Interviewer: The target is heat shock protein 15 from Gammaproteobacteria: MESVRIDSWLWAARFFKTRTLAKNAIEGGKIHIDGNRTKASKAVQSGQTVTISKGTEHFEVVVRGLSNKRGPAKVAQTLYEETTESVAKREMNSEQRKLARAAAAAPDHKPSKKERRDIQRFKRDNLE

The starting antibody Fv is: VH: QVQLQESGPGLVKPSETLSLTCTVSGFSEPVLVVHWVRQAPGKGLEWLGVIASTGRTKYNTPFTSRLTISVDTSKNQFSLKLSSVTAADTAVYYCARLFDKYLDHWGQGTLVTVSS VL: EIVLTQSPDFQSVTPKEKVTITCRASQSYGNNLHWYQQKPDQSPKLLIKHISTLESGIPSRFSGSGSGTDFTLTINSLEAEDAATYYCQQYYASYITFGQGTKLEIK

Predicted structure:
Amino acid sequence: MESVRIDSWLWAARFFKTRTLAKNAIEGGKIHIDGNRTKASKAVQSGQTVTISKGTEHFEVVVRGLSNKRGPAKVAQTLYEETTESVAKREMNSEQRKLARAAAAAPDHKPSKKERRDIQRFKRDNLE
Amino acid sequence: QVQLQESGPGLVKPSETLSLTCTVSGFSEPVLVVHWVRQAPGKGLEWLGVIASTGRTKYNTPFTSRLTISVDTSKNQFSLKLSSVTAADTAVYYCARLFDKYLDHWGQGTLVTVSS
Amino acid sequence: EIVLTQSPDFQSVTPKEKVTITCRASQSYGNNLHWYQQKPDQSPKLLIKHISTLESGIPSRFSGSGSGTDFTLTINSLEAEDAATYYCQQYYASYITFGQGTKLEIK
């Protein structure tokens, strides 16, 4: 495998369900290679860093394999390695969203006995 | 202001384990990623490894068998242990915060001397 | 293995002169190449990030350039306070590599 377009690679890695969705994200500035905006036709190389903005999620991954074929998720995951800081940032943002939803549910409603136990367990397990 | 401060014994005997703690404070947001770097007297900077707040680590290849980096988020502490030390491990040890792929805040460093 | 090679290792320079330090990477890693200044008995200090962006508070006489595997730190009019050791640093896949350092002294 000598050359793979970034739009095909994103699809093969399962970041987008179709190549057209990947192309639209690239044209919308949601994809960067080594920090730079890219074109859908740009070839990706092993070892490059790709950032992907997809809805509320942001991924930073290193290219570990090249493919223009979309296999099962296990195979797709071999095409990249997410960086340590990207995983940490995504986990922190997910935790903040959970806490924000829990706080929003509490102000206008006296929680049931079960809801209070669930909130207290979550706080013990995840805070500080 | 963000502050990182290294602490630990300044003298360690050969073959023993070097143990350091990096305490972080002054953050408006949690520190997500800390790197450890050392500098032998008169020498350059040597990267040791990285840890995320999740506990995930990566180590520089020469140290994979001897290095353990850990985090205790409840205490805002990042720790380093280096086993089986020799005189070659004498260095100033730094912890530093990663931001946007660079180390924007460094601790003041702590000298560890390996000697009998 | 990622290797950053700086040149020169050491340079004795006259104030007001232009100083150029190079950093060569064994592989191309995009724009995650940064420069640090370290004065004696101090921690390293971030000087330039992402090849060419000055960190806040750094004098405009410092500049960075380069692409691919070849990068340059320039001091356009050296001041006495610029005597220090300079390191380039590459980030790749959560790993960090430092160049061996370049020591500048004032004549």

Designer: Every structure and outcome discussed here is predicted by computation rather than measured.

Interviewer: With each chain numbered sequentially, the first candidate is light-chain Tyr29Gly. What happens?

Designer: This CDR-L1 tyrosine has no consistent contact with the target. The candidate ranks far worse than the starting design, so the tyrosine stays. No reliable binding pose emerges, and the contacts don't explain the loss. Possibly glycine leaves the loop too flexible.

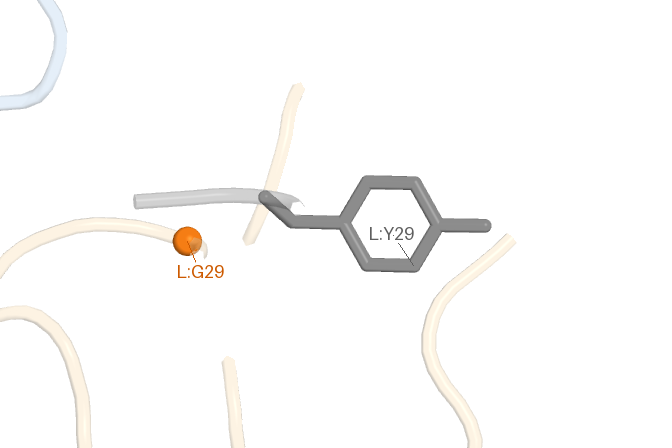
Light-chain Tyr29Gly, with the old side chain gray and the new residue orange; target residues, blue in close-ups, are too distant to appear here. Here and below, any dashes link polar atoms that lie close in one sampled model; a bond that most other predictions lack is treated as absent in the text.

Interviewer: What about heavy-chain Lys58Val?

Designer: Lys58, in CDR-H2, forms a salt bridge with target Glu81. With valine, predicted affinity falls sharply, and lysine is kept. The antibody cannot be placed with confidence, plausibly because a short, uncharged side chain cannot pair with the glutamate.

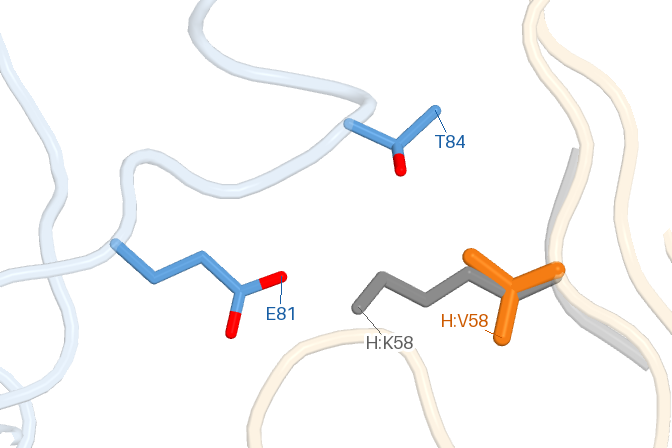
Heavy-chain Lys58Val, overlaid on the earlier pose, with target Glu81 and Thr84.

Interviewer: How does light-chain Ser94Arg fare?

Designer: This CDR-L3 serine hydrogen-bonds to target Thr84, including its backbone, and to Glu85. The substitution is computed to be highly unfavorable and is dropped. The resulting pose is uncertain. Arginine might seem suited to an acidic patch, but it is probably too bulky where a small hydroxyl fits against the helix.

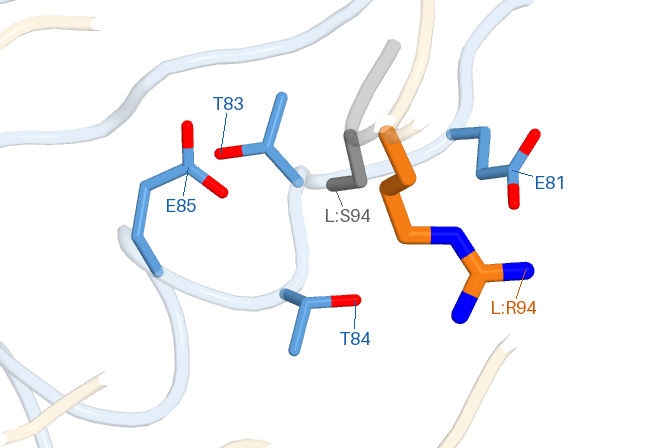
Light-chain Ser94Arg, overlaid on the earlier pose, with target Glu81, Thr83, Thr84 and Glu85.

Interviewer: And light-chain Tyr92Gly, in the same loop?

Designer: Tyr92 only grazes target Gly47 and Val62. The candidate ranks about the same, so the starting design stands. Glycine makes no lasting contact, but the pose shifts: light-chain Tyr29 settles against Gly47 and Val62, and heavy-chain Arg56 gains a salt bridge to target Glu91. These may offset whatever the ring contributes.

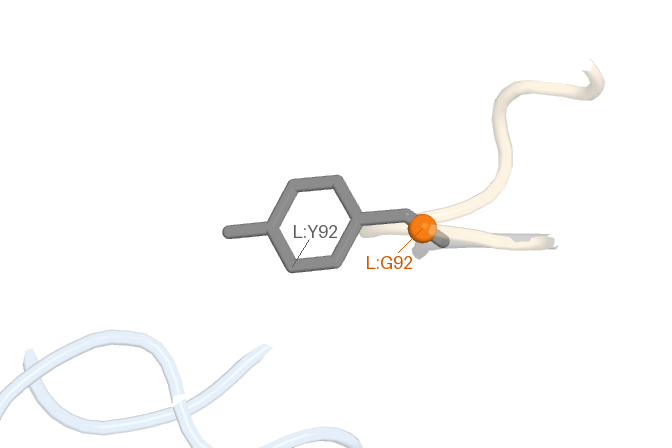
Light-chain Tyr92Gly, with the old binder overlaid on the new pose and no target residue near enough to draw.

Interviewer: What does heavy-chain Lys58Arg do?

Designer: It replaces the lysine paired with target Glu81 by another positive residue. The result is a large predicted loss, and lysine remains. No dependable pose is found, which suggests that charge alone is insufficient. Arginine's longer reach and broad, flat tip may not fit.

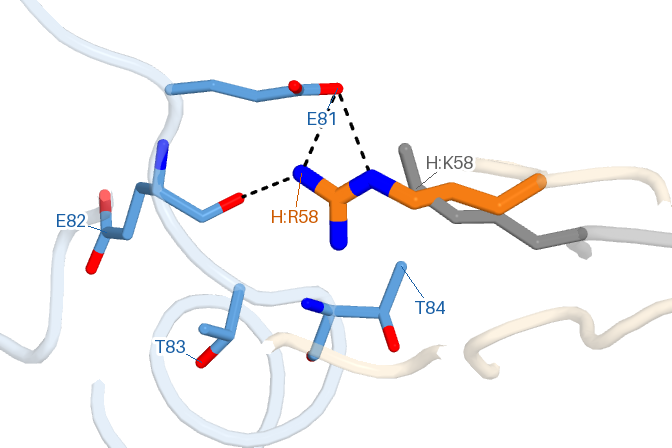
Heavy-chain Lys58Arg with target Glu81, Glu82, Thr83 and Thr84.

Interviewer: What about its neighbor, with heavy-chain Thr57Ser?

Designer: Thr57 has no regular partner on the target. Predicted affinity is essentially unchanged, and threonine is retained. Serine has no partner either, so the missing methyl group seems to matter little.

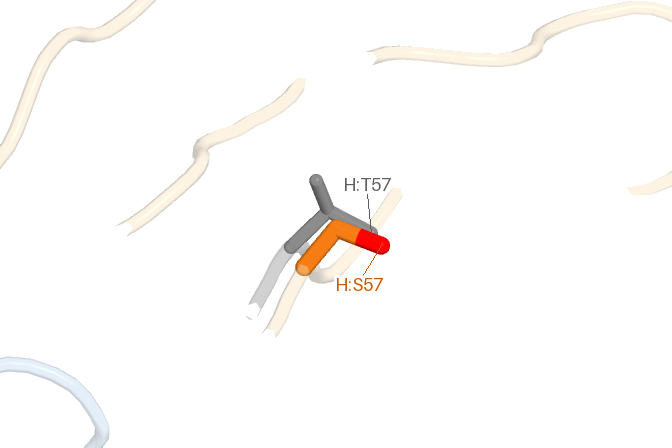
Heavy-chain Thr57Ser, with no target residue close enough to show.

Interviewer: How does heavy-chain Leu98Phe compare?

Designer: Leu98, in CDR-H3, just brushes target Glu85. This candidate ranks far better and becomes the best design so far. Phenylalanine rests against Glu85. A glutamate has methylene groups beneath its charged tip, and the larger ring likely fills space beside them that leucine leaves open.

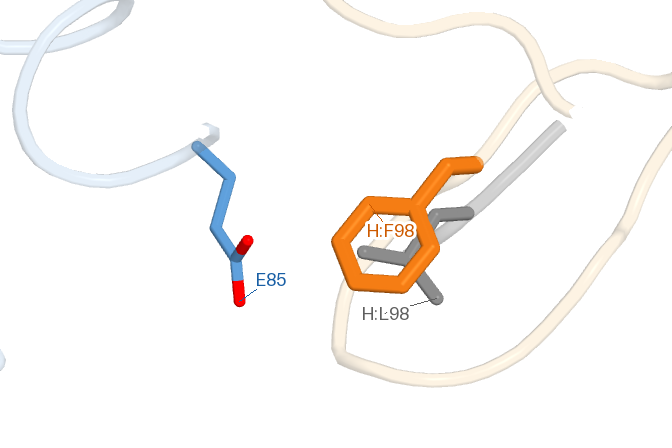
Heavy-chain Leu98Phe with target Glu85.

Interviewer: With Phe98 in place, what comes of heavy-chain Lys58Val?

Designer: The lysine still bridges to target Glu81. Replacing it is predicted to destabilize the complex severely, so it stays. Again there is no trustworthy pose, and the added ring apparently cannot make up for the missing charge pair.

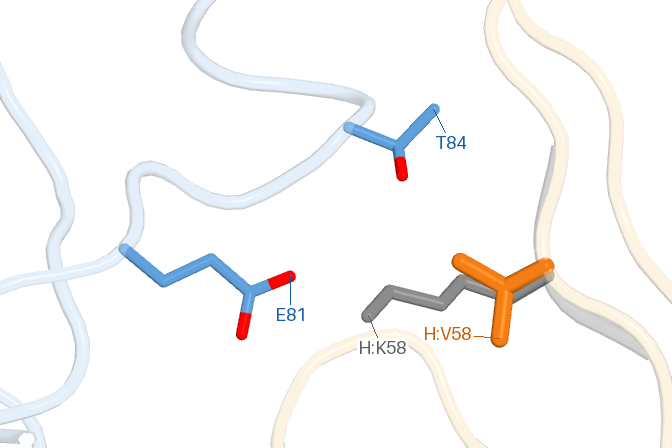
Heavy-chain Lys58Val in the Phe98 design, overlaid on the earlier pose, with target Glu81 and Thr84.

Interviewer: And heavy-chain Lys101Arg?

Designer: Lys101, in CDR-H3, forms salt bridges with target Glu60 and Glu85. Predicted affinity falls steeply, and the substitution is discarded. Arginine keeps the bridge to Glu60 but loses the one to Glu85. Lysine's compact charged tip is probably better placed to serve both carboxylates at once.

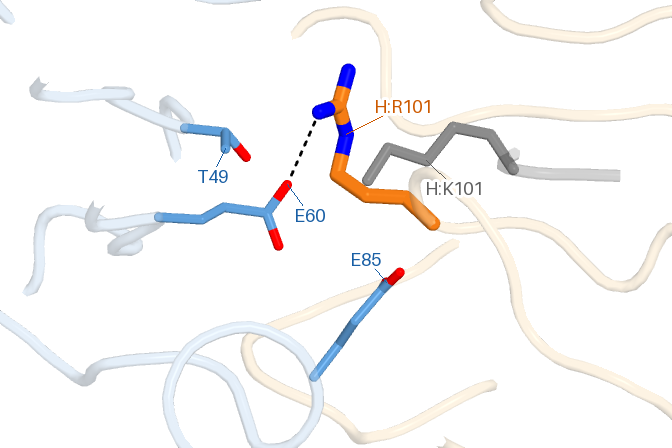
Heavy-chain Lys101Arg with target Thr49, Glu60 and Glu85.

Interviewer: Where does heavy-chain Lys58Asn rank?

Designer: Here a neutral, polar amide replaces the partner of target Glu81. It ranks far worse than the best design so far, which keeps its lysine. The binding pose is unresolved. Asparagine can form hydrogen bonds, but presumably lacks the reach and charge this site needs.

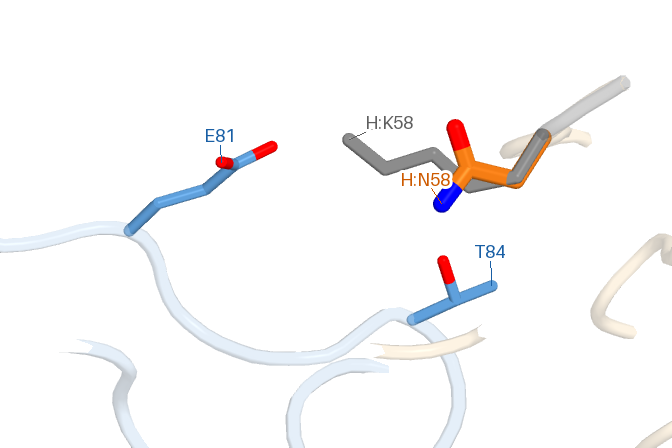
Heavy-chain Lys58Asn, overlaid on the earlier pose, with target Glu81 and Thr84.

Interviewer: What happens with heavy-chain Val33Leu?

Designer: Val33, in CDR-H1, lies against target Glu85. Predicted affinity rises, and Leu33 is carried forward with Phe98. Leucine keeps that contact while the pose shifts. Heavy-chain Thr54 now hydrogen-bonds to target Glu91, and heavy-chain Arg56 lies along that glutamate and forms a salt bridge with it. In exchange, Thr54 leaves target Ala88, and light-chain Tyr91 loses its hydrogen bond and packing with Glu85. The longer side chain may help by nudging CDR-H2 toward Glu91.

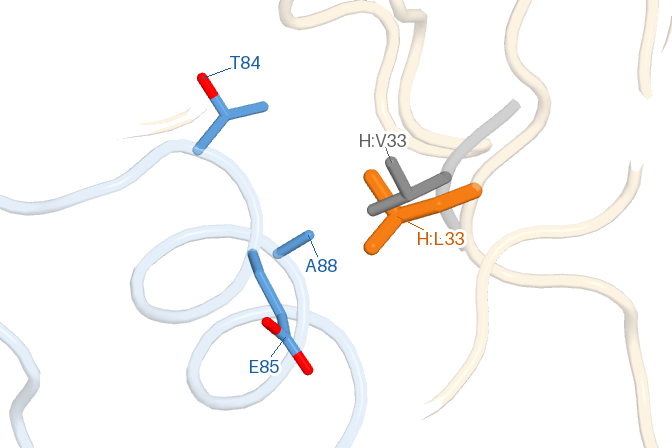
Heavy-chain Val33Leu with target Thr84, Glu85 and Ala88.

Interviewer: From there, what does heavy-chain Arg56Tyr do?

Designer: Arg56 sits against target Val87 and Glu91, with its salt bridge to the latter. Tyrosine is computed to be unfavorable, so arginine stays. The ring contacts target Thr84 instead. Elsewhere in the heavy chain, Pro30 gains contact with target Met92 and Leu33 with Thr84, while Leu32 leaves Ala88. The new packing seemingly cannot repay the lost salt bridge.

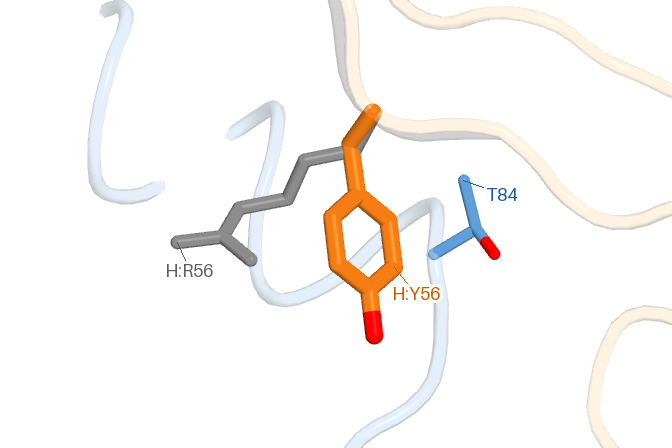
Heavy-chain Arg56Tyr beside target Thr84, with the old binder overlaid on the new pose.

Interviewer: How about heavy-chain Lys58Ile?

Designer: This trades the lysine that pairs with target Glu81 for a branched hydrocarbon. The predicted loss is large, and the candidate is set aside. Isoleucine only skims target Thr84, and the pose moves, costing heavy-chain Thr54 its hydrogen bond to target Glu91 and heavy-chain Arg56 its packing there. Lys58 may therefore help position the whole loop.

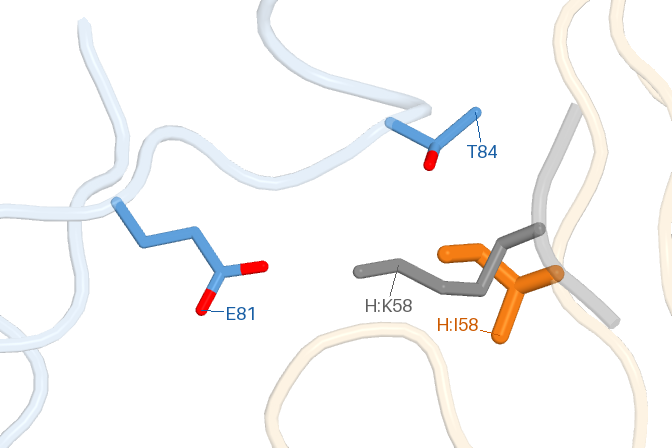
Heavy-chain Lys58Ile with target Glu81 and Thr84.

Interviewer: What if heavy-chain Phe98Leu restores the original residue?

Designer: Phe98 is nestled against target Glu85. The reversal ranks far worse, so phenylalanine remains. Leucine once more hardly reaches the glutamate, which supports the idea that the ring fills useful space, even with heavy-chain Leu33 present.

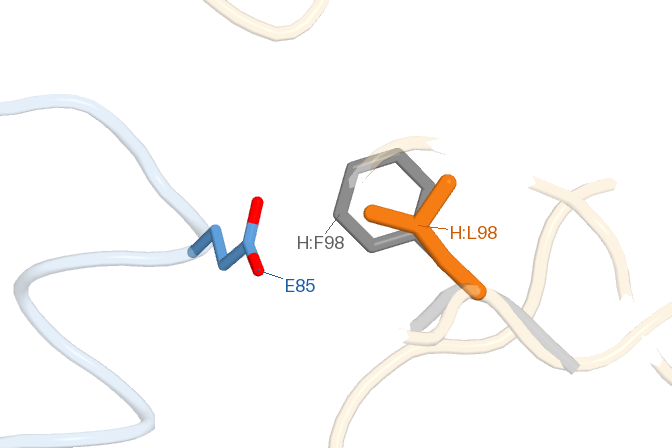
Heavy-chain Phe98Leu beside target Glu85, with the old binder overlaid on the new pose.

Interviewer: And heavy-chain Pro30Asp?

Designer: In the best design so far, this CDR-H1 proline has no persistent target contact. The substitution is predicted to stabilize the complex and is adopted. Aspartate hydrogen-bonds to target Gln96, though it also sits near the like charge of target Asp125. The pose shifts: heavy-chain Val31 meets target Ala88 and Met92, heavy-chain Thr54 returns to Ala88, and heavy-chain Leu32 leaves Ala88, Lys89 and Met92. The gain could come from the hydrogen bond, from the loop resettling without proline's rigid ring, or both.

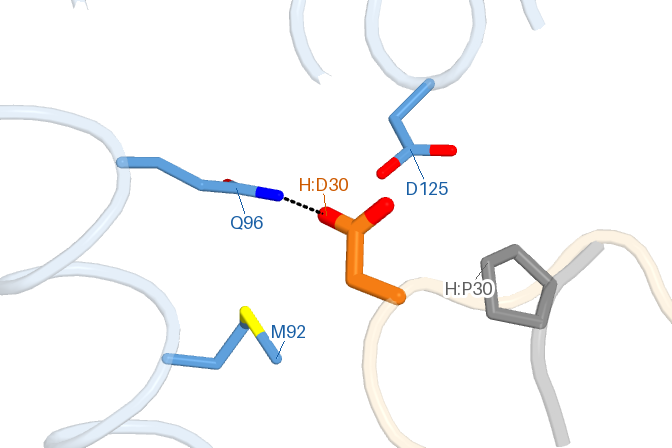
Heavy-chain Pro30Asp near target Met92, Gln96 and Asp125, with the old binder overlaid on the new pose.

Interviewer: What follows from heavy-chain Asp30Ser?

Designer: It replaces the aspartate that bonds to target Gln96 and lies near Asp125. The ranking holds about level, and Asp30 is kept. Serine makes only glancing contact with target Met92 and Gln96. Losing the hydrogen bond may be balanced by relief from charge repulsion, or the main benefit at this position may be the absence of proline.

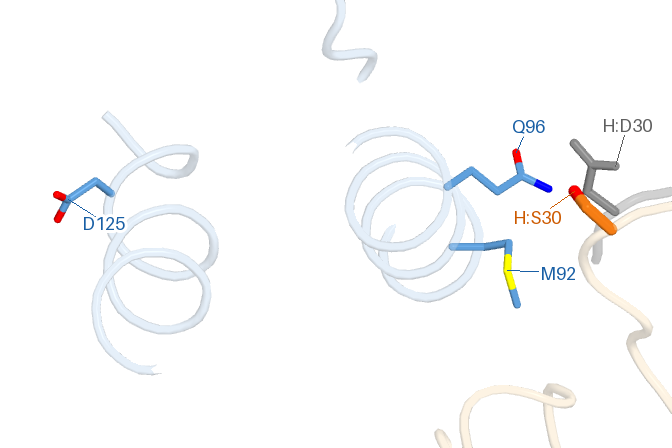
Heavy-chain Asp30Ser with target Met92, Gln96 and Asp125.

Interviewer: How does heavy-chain Lys58Val fare in this design?

Designer: Lys58 retains its salt bridge to target Glu81 here. Valine is computed to be strongly unfavorable and is not adopted. It scarcely reaches target Thr84, and the pose changes. Heavy-chain Leu33 gains contact with Thr84, and light-chain Tyr29 with target Gly47. However, heavy-chain Asp30 loses its bond to target Gln96, heavy-chain Arg56 its packing with Glu91, and light-chain Tyr91 its packing with Glu85. The lysine appears to anchor contacts well beyond its own.

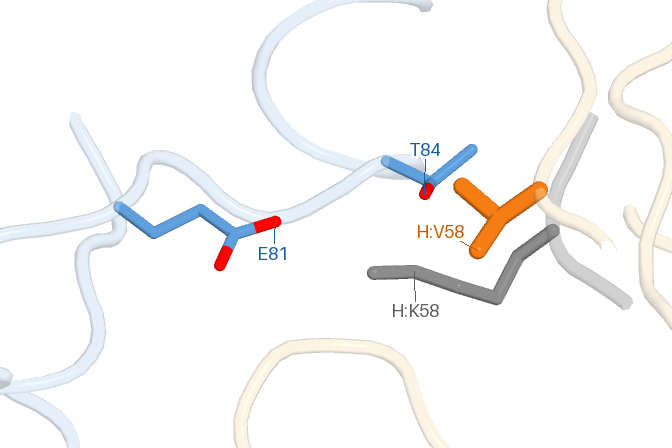
Heavy-chain Lys58Val in the Asp30 design, with target Glu81 and Thr84.

Interviewer: Which design is best overall?

Designer: The one carrying heavy-chain Pro30Asp/Val33Leu/Leu98Phe, with the light chain unchanged. It ranks far better than the start, and its interface is predicted with confidence. Its sequence is: VH: QVQLQESGPGLVKPSETLSLTCTVSGFSEDVLLVHWVRQAPGKGLEWLGVIASTGRTKYNTPFTSRLTISVDTSKNQFSLKLSSVTAADTAVYYCARFFDKYLDHWGQGTLVTVSS VL: EIVLTQSPDFQSVTPKEKVTITCRASQSYGNNLHWYQQKPDQSPKLLIKHISTLESGIPSRFSGSGSGTDFTLTINSLEAEDAATYYCQQYYASYITFGQGTKLEIK

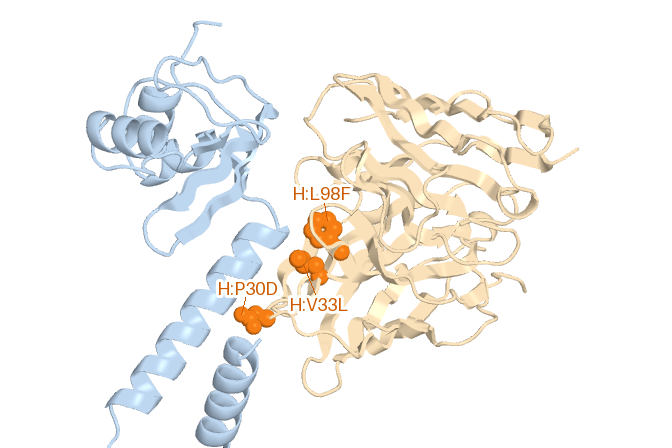
The whole final complex, with the target pale blue, the binder pale orange and the heavy-chain Pro30Asp/Val33Leu/Leu98Phe side chains as orange spheres.

Interviewer: So what does this target want from a binder?

Designer: The predictions favor precisely placed positive charges facing its glutamates: heavy-chain Lys58 for Glu81, Lys101 for Glu60 and Glu85, and Arg56 for Glu91. They also favor fuller packing around target Glu85, from an aromatic ring at heavy-chain 98 and leucine at heavy-chain 33, alongside light-chain Tyr91.

Farther along that helix, heavy-chain Val31 and Thr54 cover target Ala88 and Met92, and aspartate or serine serves about equally at heavy-chain 30. Light-chain 94 appears to need a small hydrogen-bonding residue against target Thr84. Light-chain Tyr92 and Ala93 meet the target's Gly47 and Val62 patch, although that tyrosine is dispensable in the starting design.

The predictions argue against removing the salt bridges, assuming arginine can stand in for either lysine, or crowding light-chain 94. They also disfavor glycine at light-chain 29, where a residue with no consistent contact still seems to matter.